# An antibody Fv against a glutaredoxin domain

Our target is a glutaredoxin domain-containing protein from Heyndrickxia oleronia.

Target sequence: MKITVYSSDTCPHCVSLKKWLKNNQIDYIEKNVKKAKFAEELQNKGIKVIPYMTIEDENTKEVDSFVGFNPKILAERLL

The site takes in the target's T10, C11, P12 and H13, a loop carrying K34 and the helix that follows, the loop from I47 to I50, and V67 on a strand. The binder is an antibody Fv, numbered sequentially along each chain.

Starting design: VH: QVQLQESGPGLVAPSQSLSITCTVSGFSLTDSDINWVRQPPGKGLEWLGMILGDGFTAYNSALKSRLSISKDNSKSQVFLKMNSLHTDDTARYYCAREDYEALLYWGQGTTLTVSS VL: DIVLTQSPASLSASVGETVTITCRASGNAYNILAWYQQKQGKSPQLLVYSDGNLADGVPSRFSGSGSGTQYSLKINSLQPEDFGSYYCQHQGILSLTFGGGTKLEIK

Structure prediction before any mutation:
């Protein structure tokens, strides 16, 4: 399971999501959108807000995506 | 303490170019995003564009062809340039630092009048 | 880009009244919505940011609420210093948009 989070340090929902992931001992790759490369990746995907999180199944390559911070939904999916 | 201060020419003729400088103190431009906002007399706020900490820029799509934002990190200065001025560009121009996906720190603004 | 439609454009109210200003977004703003107060001749001041959080030093008579495309700023028990203009704002990835503003005048 590969988890990627597009975020920034000034985004309140991003801070909450990253804290929740850390508290639940969930590893993730951060793509900070203050780097233009990662902002452009989101624009190319049509994503308009952060945080944006993806969960990739490494076997099937299926990708779930989540916009914003919804701890109930994330707990159902990851815990 | 975080401060931003705008300075500009005050009065400019139509068809000329504008250059406004935002001088900051109390923080580093490499770690912050700076936004430009204008306000015509008696009217609302209009976002013009932003410059990210790494130097990347984005603009209000309606004004993009006339705008340029740049900075000099070592001088703690951000620059707004606007070409082909019209009388409708008469406004107070602000720079502001982004925090919380909002604009927490604002300069006092500088007035630009575009008139013959 | 998200367009913000603010209403009313102006209103008159008396000290001690409660008022509500609305901001409608053209798409889901995900509660990434800020409110500013601007007094005549001054720079705007942040009142509320994402999820209705009050900025430091803002009186508790101000509150922001909403979700999806519908947002509001409520001012309980208006004080003389609350008259001025109010703006909502949303920030996207590489964009930022203001509402058209609401002028709050003393009745």
């Amino acid at each position: 399971m590969k988890i990627t989070v597009y975020s920034s340090d000034t985004c309140p929902h991003c801070v909450s999501l990253k804290k929740w992931l850390k508290n639940n001992q969930i590893d993730y790759i951060e793509k900070n959108v203050k780097k233009a490369k990662f902002a452009e990746e989101l624009q190319n995907k049509g994503i308009k807000v952060i945080p944006y999180m993806t969960i990739e199944d490494e076997n099937t390559k299926e990708v779930d995506s989540f916009v914003g911070f919804n701890p109930k939904i994330l707990a159902e999916r990851l815990l | 303490q975080v401060q931003l201060q705008e300075s500009g020419p005050g009065l400019v003729a139509p068809s000329q170019s504008l250059s406004i400088t935002c001088t900051v103190s109390g923080f580093s431009l490499t770690d912050s995003d700076i936004n430009w906002v204008r306000q015509p007399p008696g009217k609302g706020l209009e976002w013009l564009g932003m410059i990210l900490g790494d130097g990347f820029t984005a603009y209000n799509s309606a004004l993009k062809s006339r705008l340029s934002i740049s900075k000099d990190n070592s001088k703690s200065q951000v620059f707004l340039k606007m070409n082909s001025l019209h009388t409708d560009d008469t406004a107070r121009y602000y720079c502001a630092r982004e925090d919380y996906e909002a604009l927490l720190y604002w300069g006092q603004g500088t007035t630009l009048t575009v008139s013959s | 880009d998200i367009v913000l439609t603010q209403s009313p454009a102006s209103l008159s109210a008396s000290v001690g009244e409660t008022v509500t200003i609305t901001c409608r977004a053209s798409g889901n703003a995900y509660n990434i919505l800020a409110w500013y107060q601007q007094k005549q001749g001054k720079s705007p001041q942040l009142l509320v940011y994402s999820d209705g959080n009050l900025a430091d030093g803002v009186p508790s008579r101000f509150s922001g609420s909403g979700s999806g495309t519908q947002y509001s700023l409520k001012i309980n028990s208006l004080q003389p210093e609350d008259f001025g203009s109010y703006y909502c704002q949303h920030q996207g990835i590489l964009s930022l948009t203001f509402g058209g503003g609401t002028k709050l005048e003393i009745k």

Every structure and binding effect we discuss is computed, and none is measured. At the outset, heavy-chain D33 and E98 form salt bridges with target K34, while light-chain I93 nestles among target A39, L42, K48, V49 and I50. Each candidate is built on the best design so far, the incumbent, and judged against it.

## Around the target's cysteines and the V49 loop

We begin with heavy-chain E101->S, which is likely a major setback. The glutamate, in CDR-H3, rests against target C11. With serine there is no reliable model of the complex, so we can only suspect that the shorter side chain fails to reach.

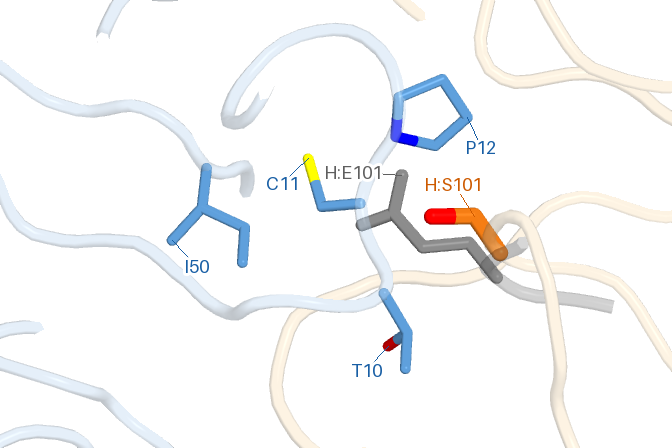
Heavy-chain E101->S near target C11 and P12, with the old side chain gray, the new one orange and target residues blue. Each close-up shows one of several predicted models, with close polar atoms joined by dashes; some don't hold up in repeat predictions, and the text doesn't count them.

Following light-chain I32->L, the binder is predicted to hold the target far less tightly. The CDR-L1 isoleucine touches target V49, and the leucine variant cannot be placed with confidence. The side chains are isomers, so the position of the branch may matter.

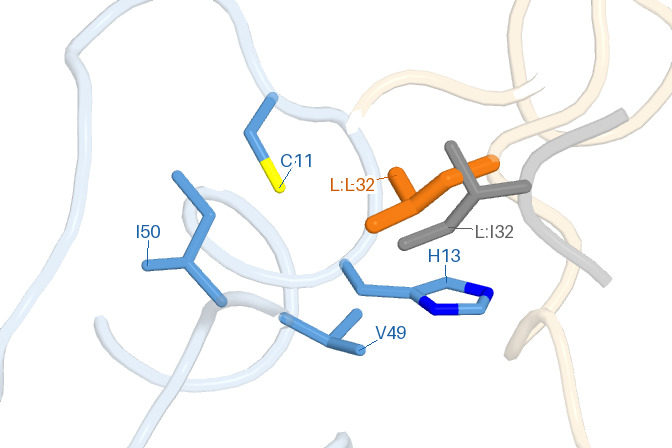
Light-chain I32->L beside target V49 and I50.

Predicted binding with light-chain D51->E and I93->Q falls far behind the incumbent's. D51, in CDR-L2, hydrogen-bonds to target H13, and I93, in CDR-L3, fills a largely hydrophobic patch. No dependable pose emerges. A longer acid or a polar amide could each be a poor fit, and we cannot separate them.

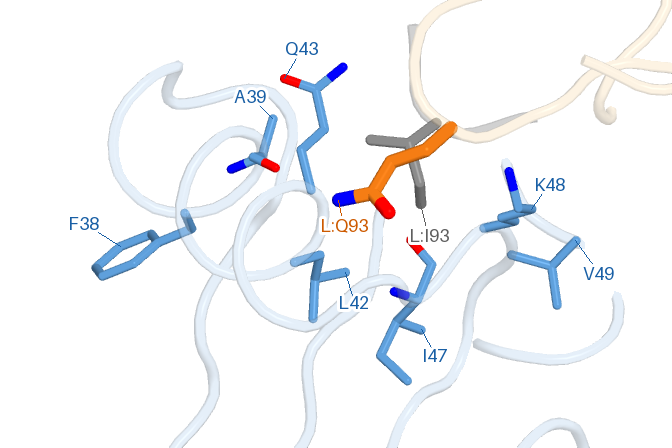
Light-chain I93->Q, laid onto the earlier design's pose, near target A39, L42 and V49.

Heavy-chain E98->T with light-chain I93->F is likely a large step backward. Threonine gives up the glutamate's salt bridge to target K34 and its hydrogen bond to T10. Phenylalanine keeps the isoleucine's contacts and adds target V33, but light-chain I32, Y49 and L94 lose packing. The missing charge, the added bulk or both may be responsible.

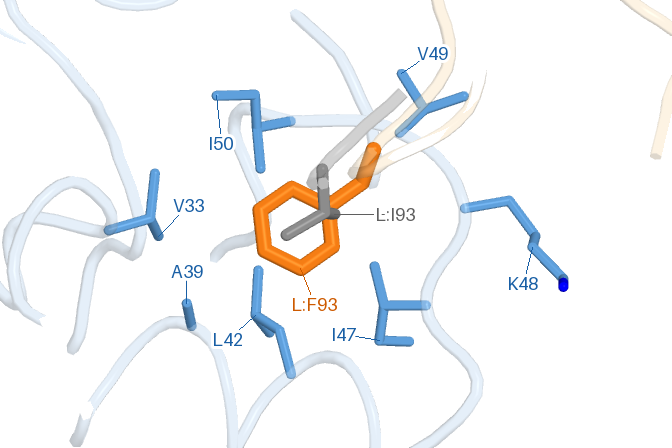
Light-chain I93->F among target V33, A39, L42 and V49.

After light-chain S50->R, we expect much weaker binding. This small CDR-L2 residue lies against target P12, and with arginine the bound arrangement becomes uncertain. Perhaps there is no room for a long, charged side chain.

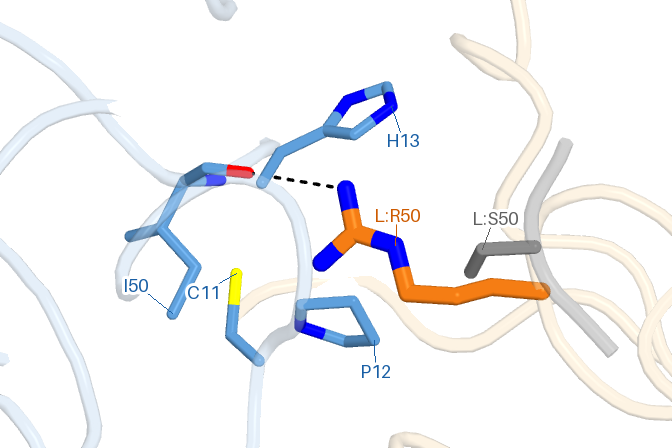
Light-chain S50->R next to target P12 and H13.

The variant with heavy-chain Y100->R and light-chain Y30->D trails the incumbent badly in predicted binding. Y100, in CDR-H3, covers target P12 and bonds backbone to backbone with T10; Y30, in CDR-L1, lies on target V49 and V67. The variant has no trustworthy pose. Both changes put charge against nonpolar surface, a plausible cost in either place.

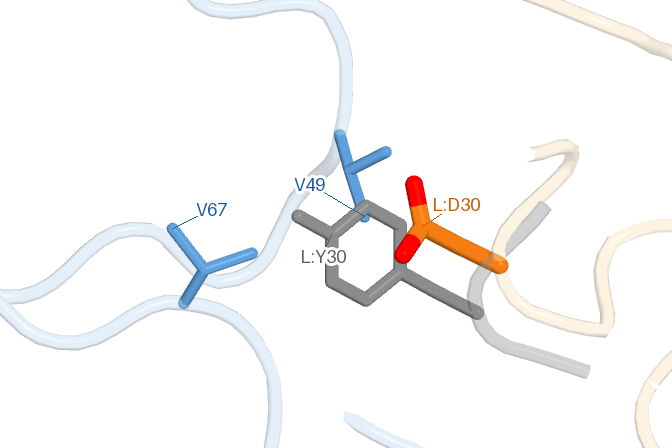
Light-chain Y30->D near target V49 and V67.

## The E40 helix and the T10 loop

Heavy-chain F56->Y with heavy-chain D99->E is likely an improvement. In CDR-H2, the ring still sits on target A36 and E40, and its new hydroxyl hydrogen-bonds to E40. In CDR-H3, the longer acid settles against target T10, which aspartate only grazed. Heavy-chain D54 also gains contact with target K35. Either change could supply the benefit, and both enter the incumbent.

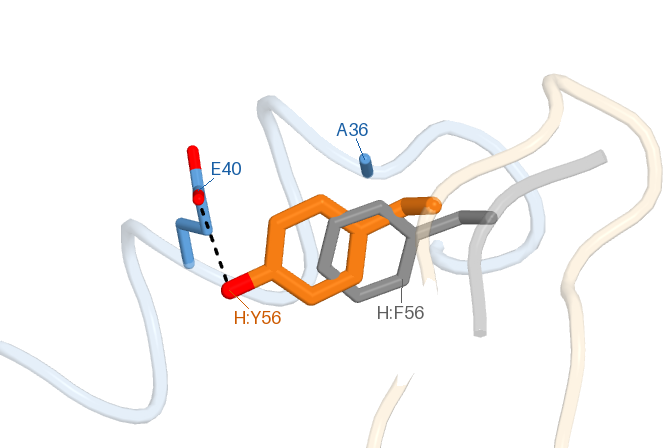
Heavy-chain F56->Y beside target A36 and E40.

With heavy-chain Y100->G and light-chain I93->L, the binder is expected to bind less tightly. In the incumbent, Y100 now leans on target T10; glycine keeps a backbone hydrogen bond there but loses the packing. Leucine reaches target V33 while letting go of A39, Q43 and V49. Nearby contacts shift too, with heavy-chain Y56 bonding to target Q43 instead of E40, so the cause is hard to assign.

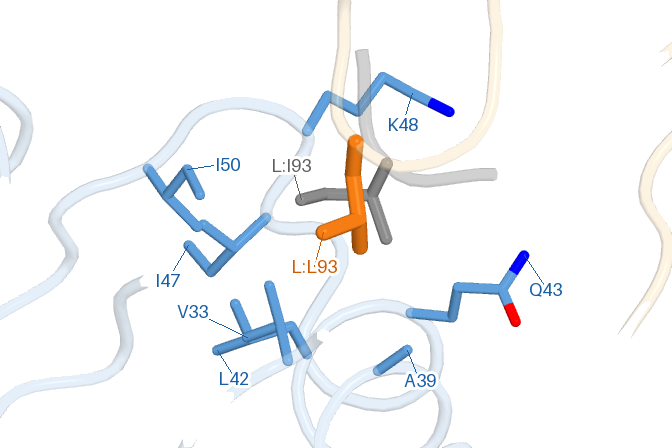
Light-chain I93->L among target V33, A39, L42 and Q43.

Computed binding for heavy-chain Y56->D trails the incumbent's. Aspartate still touches target A36, but replaces the packing and hydrogen bond at E40 with a nearby negative charge. Repulsion between the acids is a reasonable explanation.

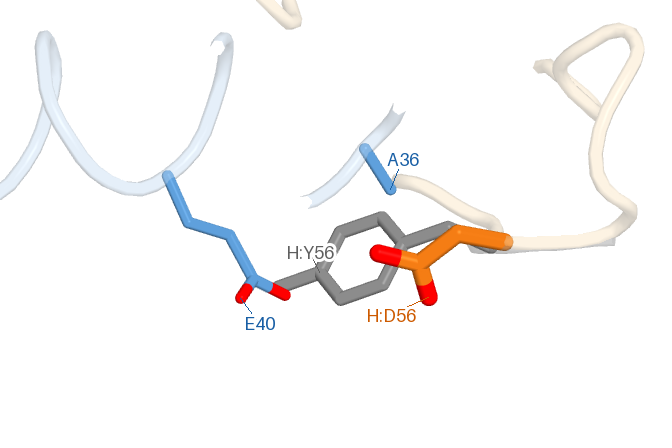
Heavy-chain Y56->D near target A36 and E40.

## Around P12 and H13

Heavy-chain E99->S with light-chain D51->Q is likely a setback. Serine only brushes target T10, where glutamate made firm contact, and glutamine loses the aspartate's hydrogen bond and packing with target H13. Heavy-chain D33 also stops packing against target K34. Any of these losses could contribute.

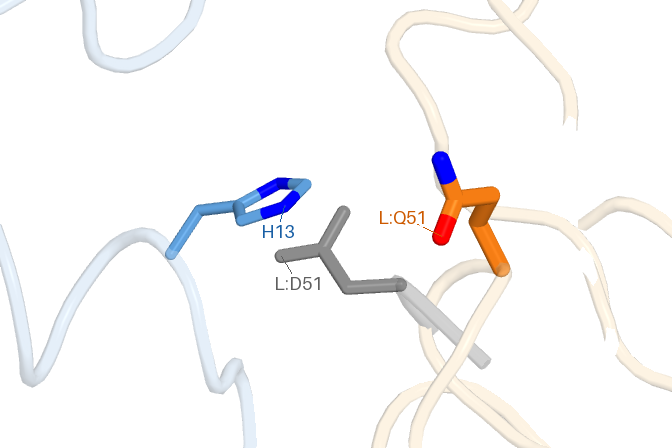
Light-chain D51->Q beside target H13.

Following light-chain S50->T, the binder is predicted to grip the target more tightly. Threonine keeps the contact with target P12 and extends it to H13, though light-chain I93 slips off target Q43. The extra methyl seems to fill a small gap while preserving the hydroxyl. T50 joins the incumbent.

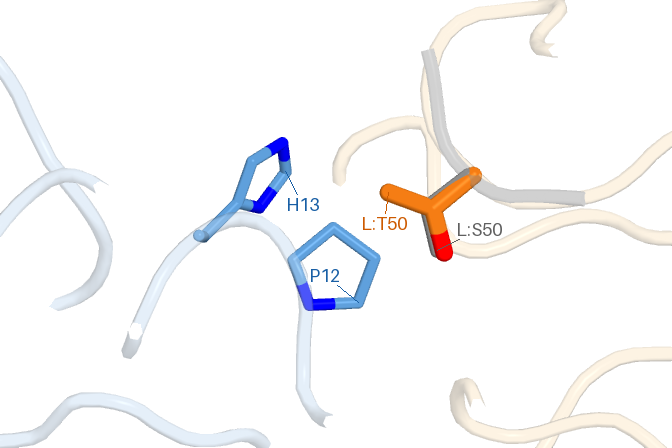
Light-chain S50->T against target P12 and H13.

The heavy-chain Y100->H variant falls short of the incumbent in modelled binding. Histidine keeps the backbone hydrogen bond to target T10 and adds one to that residue's backbone, but the tyrosine's packing there disappears, as does heavy-chain L52's on target A36. The added polar contact apparently cannot make up for these.

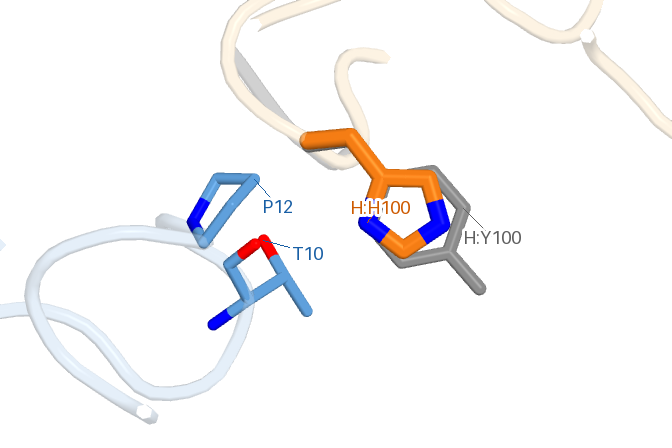
Heavy-chain Y100->H near target T10 and P12.

Heavy-chain E98->R with light-chain Y49->N is likely a severe setback. The first puts a positive charge where glutamate paired with target K34; the second removes a framework ring from target P12. The complex can no longer be modelled confidently. Charge repulsion is a natural suspect, but the lost ring may matter too.

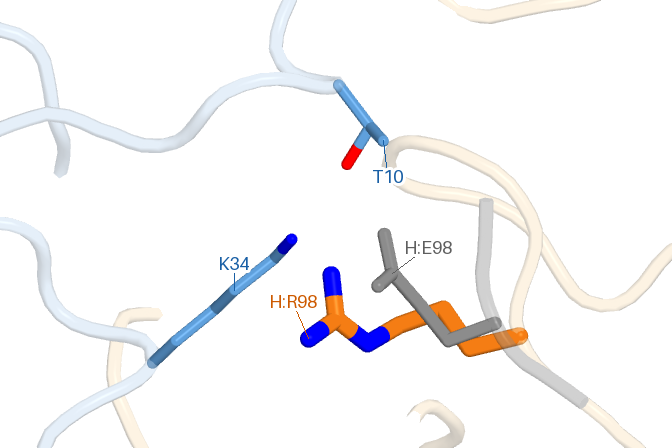
Heavy-chain E98->R near target T10 and K34.

After light-chain T50->I, binding is expected to be far weaker. Isoleucine touches target P12 and H13 just as threonine does, so the local contacts do not explain it. Elsewhere, heavy-chain E99 comes off target T10, hydrogen bonds to T10 rearrange, and heavy-chain L52 leaves target A36. Taking serine, threonine, arginine and isoleucine together, we infer that this position suits a small side chain with a hydroxyl.

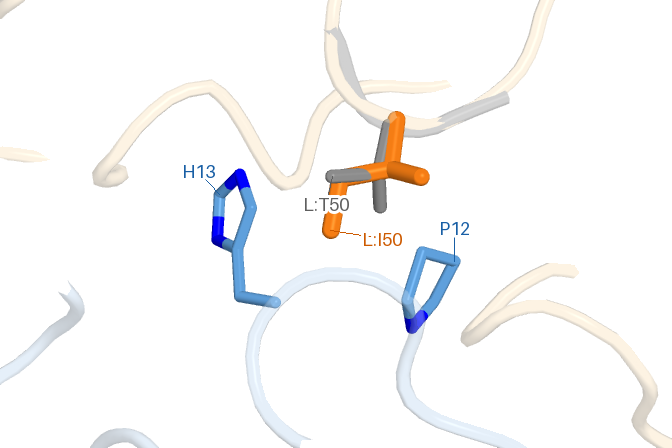
Light-chain T50->I against target P12 and H13.

## T10, the helix and K48

Predicted binding with heavy-chain Y100->G alone lags behind the incumbent's. The backbone hydrogen bond to target T10 survives, but the packing goes. As with histidine, this suggests that the tyrosine side chain itself contributes, and glycine may also loosen the loop.

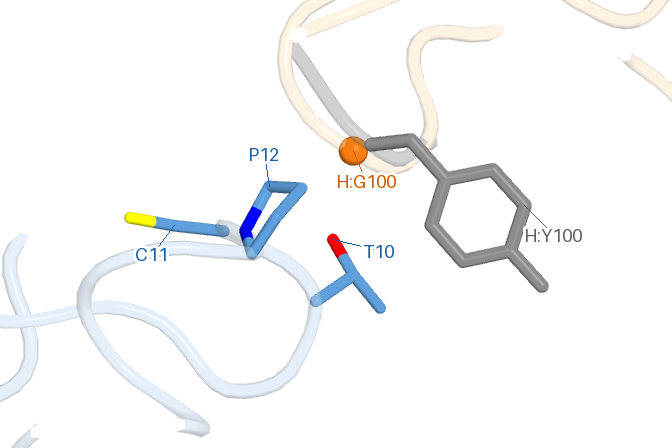
Heavy-chain Y100->G near target T10, C11 and P12.

Heavy-chain Y56->H is likely a wash. Histidine stays on target A36 but gives up both the packing and the hydrogen bond with E40. Those contacts therefore look dispensable, which fits the idea that aspartate's problem was its charge. The incumbent keeps tyrosine.

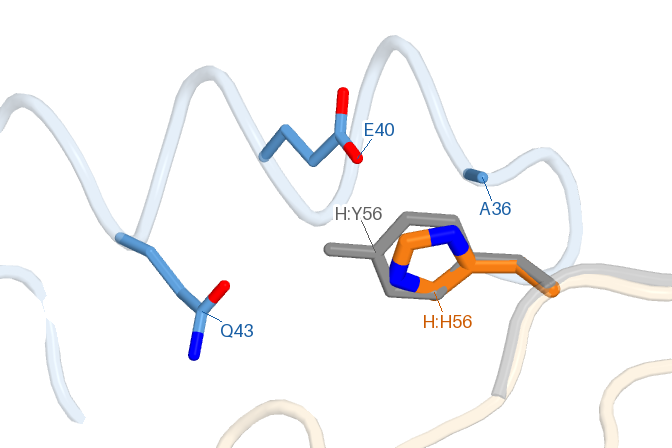
Heavy-chain Y56->H near target A36, E40 and Q43.

Following heavy-chain G53->S and Y56->S, the binder should hold about as tightly as the incumbent, by our prediction. Where glycine made no lasting contact, S53 in CDR-H2 hydrogen-bonds to the backbone of target K34. S56 leaves target E40 and scarcely reaches A36, while light-chain I93 regains target Q43. Gains may offset losses, or neither change may matter much; neither is kept.

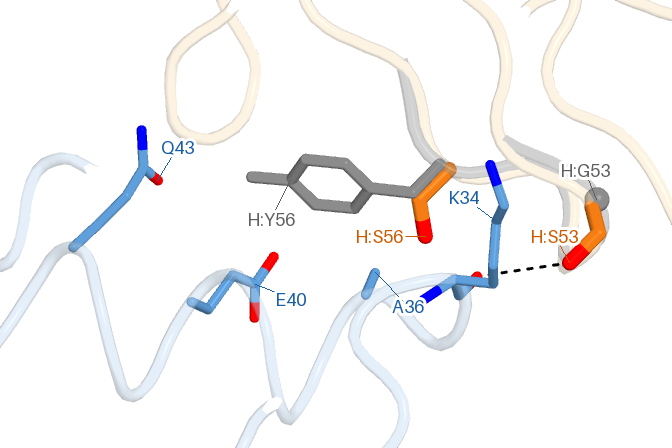
Heavy-chain G53->S and Y56->S near target K34, A36 and E40.

Computed binding by the light-chain G92->E variant surpasses the incumbent's. Glycine, in CDR-L3, hardly meets target K48, whereas glutamate lies against it. Opposite charges may help, although the model shows packing and no salt bridge. We keep E92.

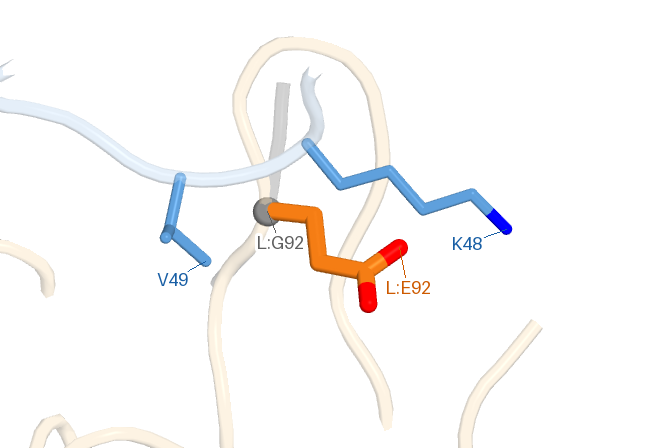
Light-chain G92->E beside target K48 and V49.

## The interface as a whole

The best design overall carries heavy-chain F56->Y and D99->E with light-chain S50->T and G92->E. It is predicted to bind far better than the starting design, and its interface is modelled with confidence.

Final design: VH: QVQLQESGPGLVAPSQSLSITCTVSGFSLTDSDINWVRQPPGKGLEWLGMILGDGYTAYNSALKSRLSISKDNSKSQVFLKMNSLHTDDTARYYCAREEYEALLYWGQGTTLTVSS VL: DIVLTQSPASLSASVGETVTITCRASGNAYNILAWYQQKQGKSPQLLVYTDGNLADGVPSRFSGSGSGTQYSLKINSLQPEDFGSYYCQHQEILSLTFGGGTKLEIK

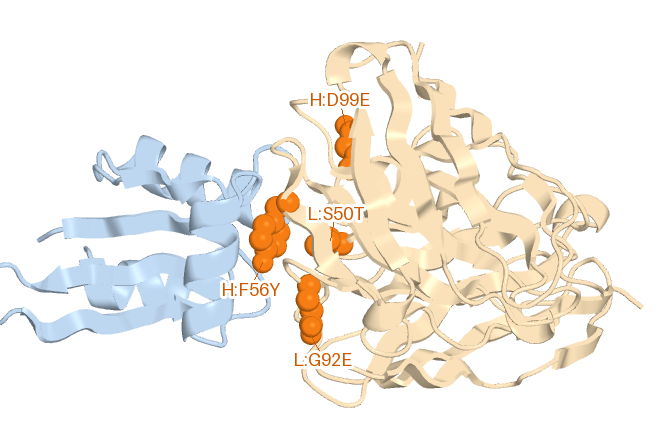
The final complex, with the target pale blue, the binder pale orange and side chains that differ from the start as orange spheres.

So what does this target want? The predictions favor acids around its lysines: heavy-chain D33 and E98 at K34, and light-chain E92 at K48. Along target T10 and C11, they favor heavy-chain E99, Y100 and E101, with side chains large enough to pack. At target P12 and H13, they favor a small hydroxyl-bearing residue at light-chain position 50, preferably threonine, flanked by Y49 and D51. The target's hydrophobic surface around L42, V49 and V67 is served by light-chain Y30, I32 and I93, the last also bonding to the backbone of target K48. The evidence for heavy-chain E98 and E99 and light-chain Y30, Y49, D51 and I93 comes from paired changes, and heavy-chain D33 is never varied, so those preferences are less certain.

The predictions argue against bulk at light-chain position 50, leucine at light-chain position 32, and trimming heavy-chain Y100 or E101. Heavy-chain position 56 is more forgiving, accepting tyrosine or histidine, but an acid there, facing target E40, is best avoided.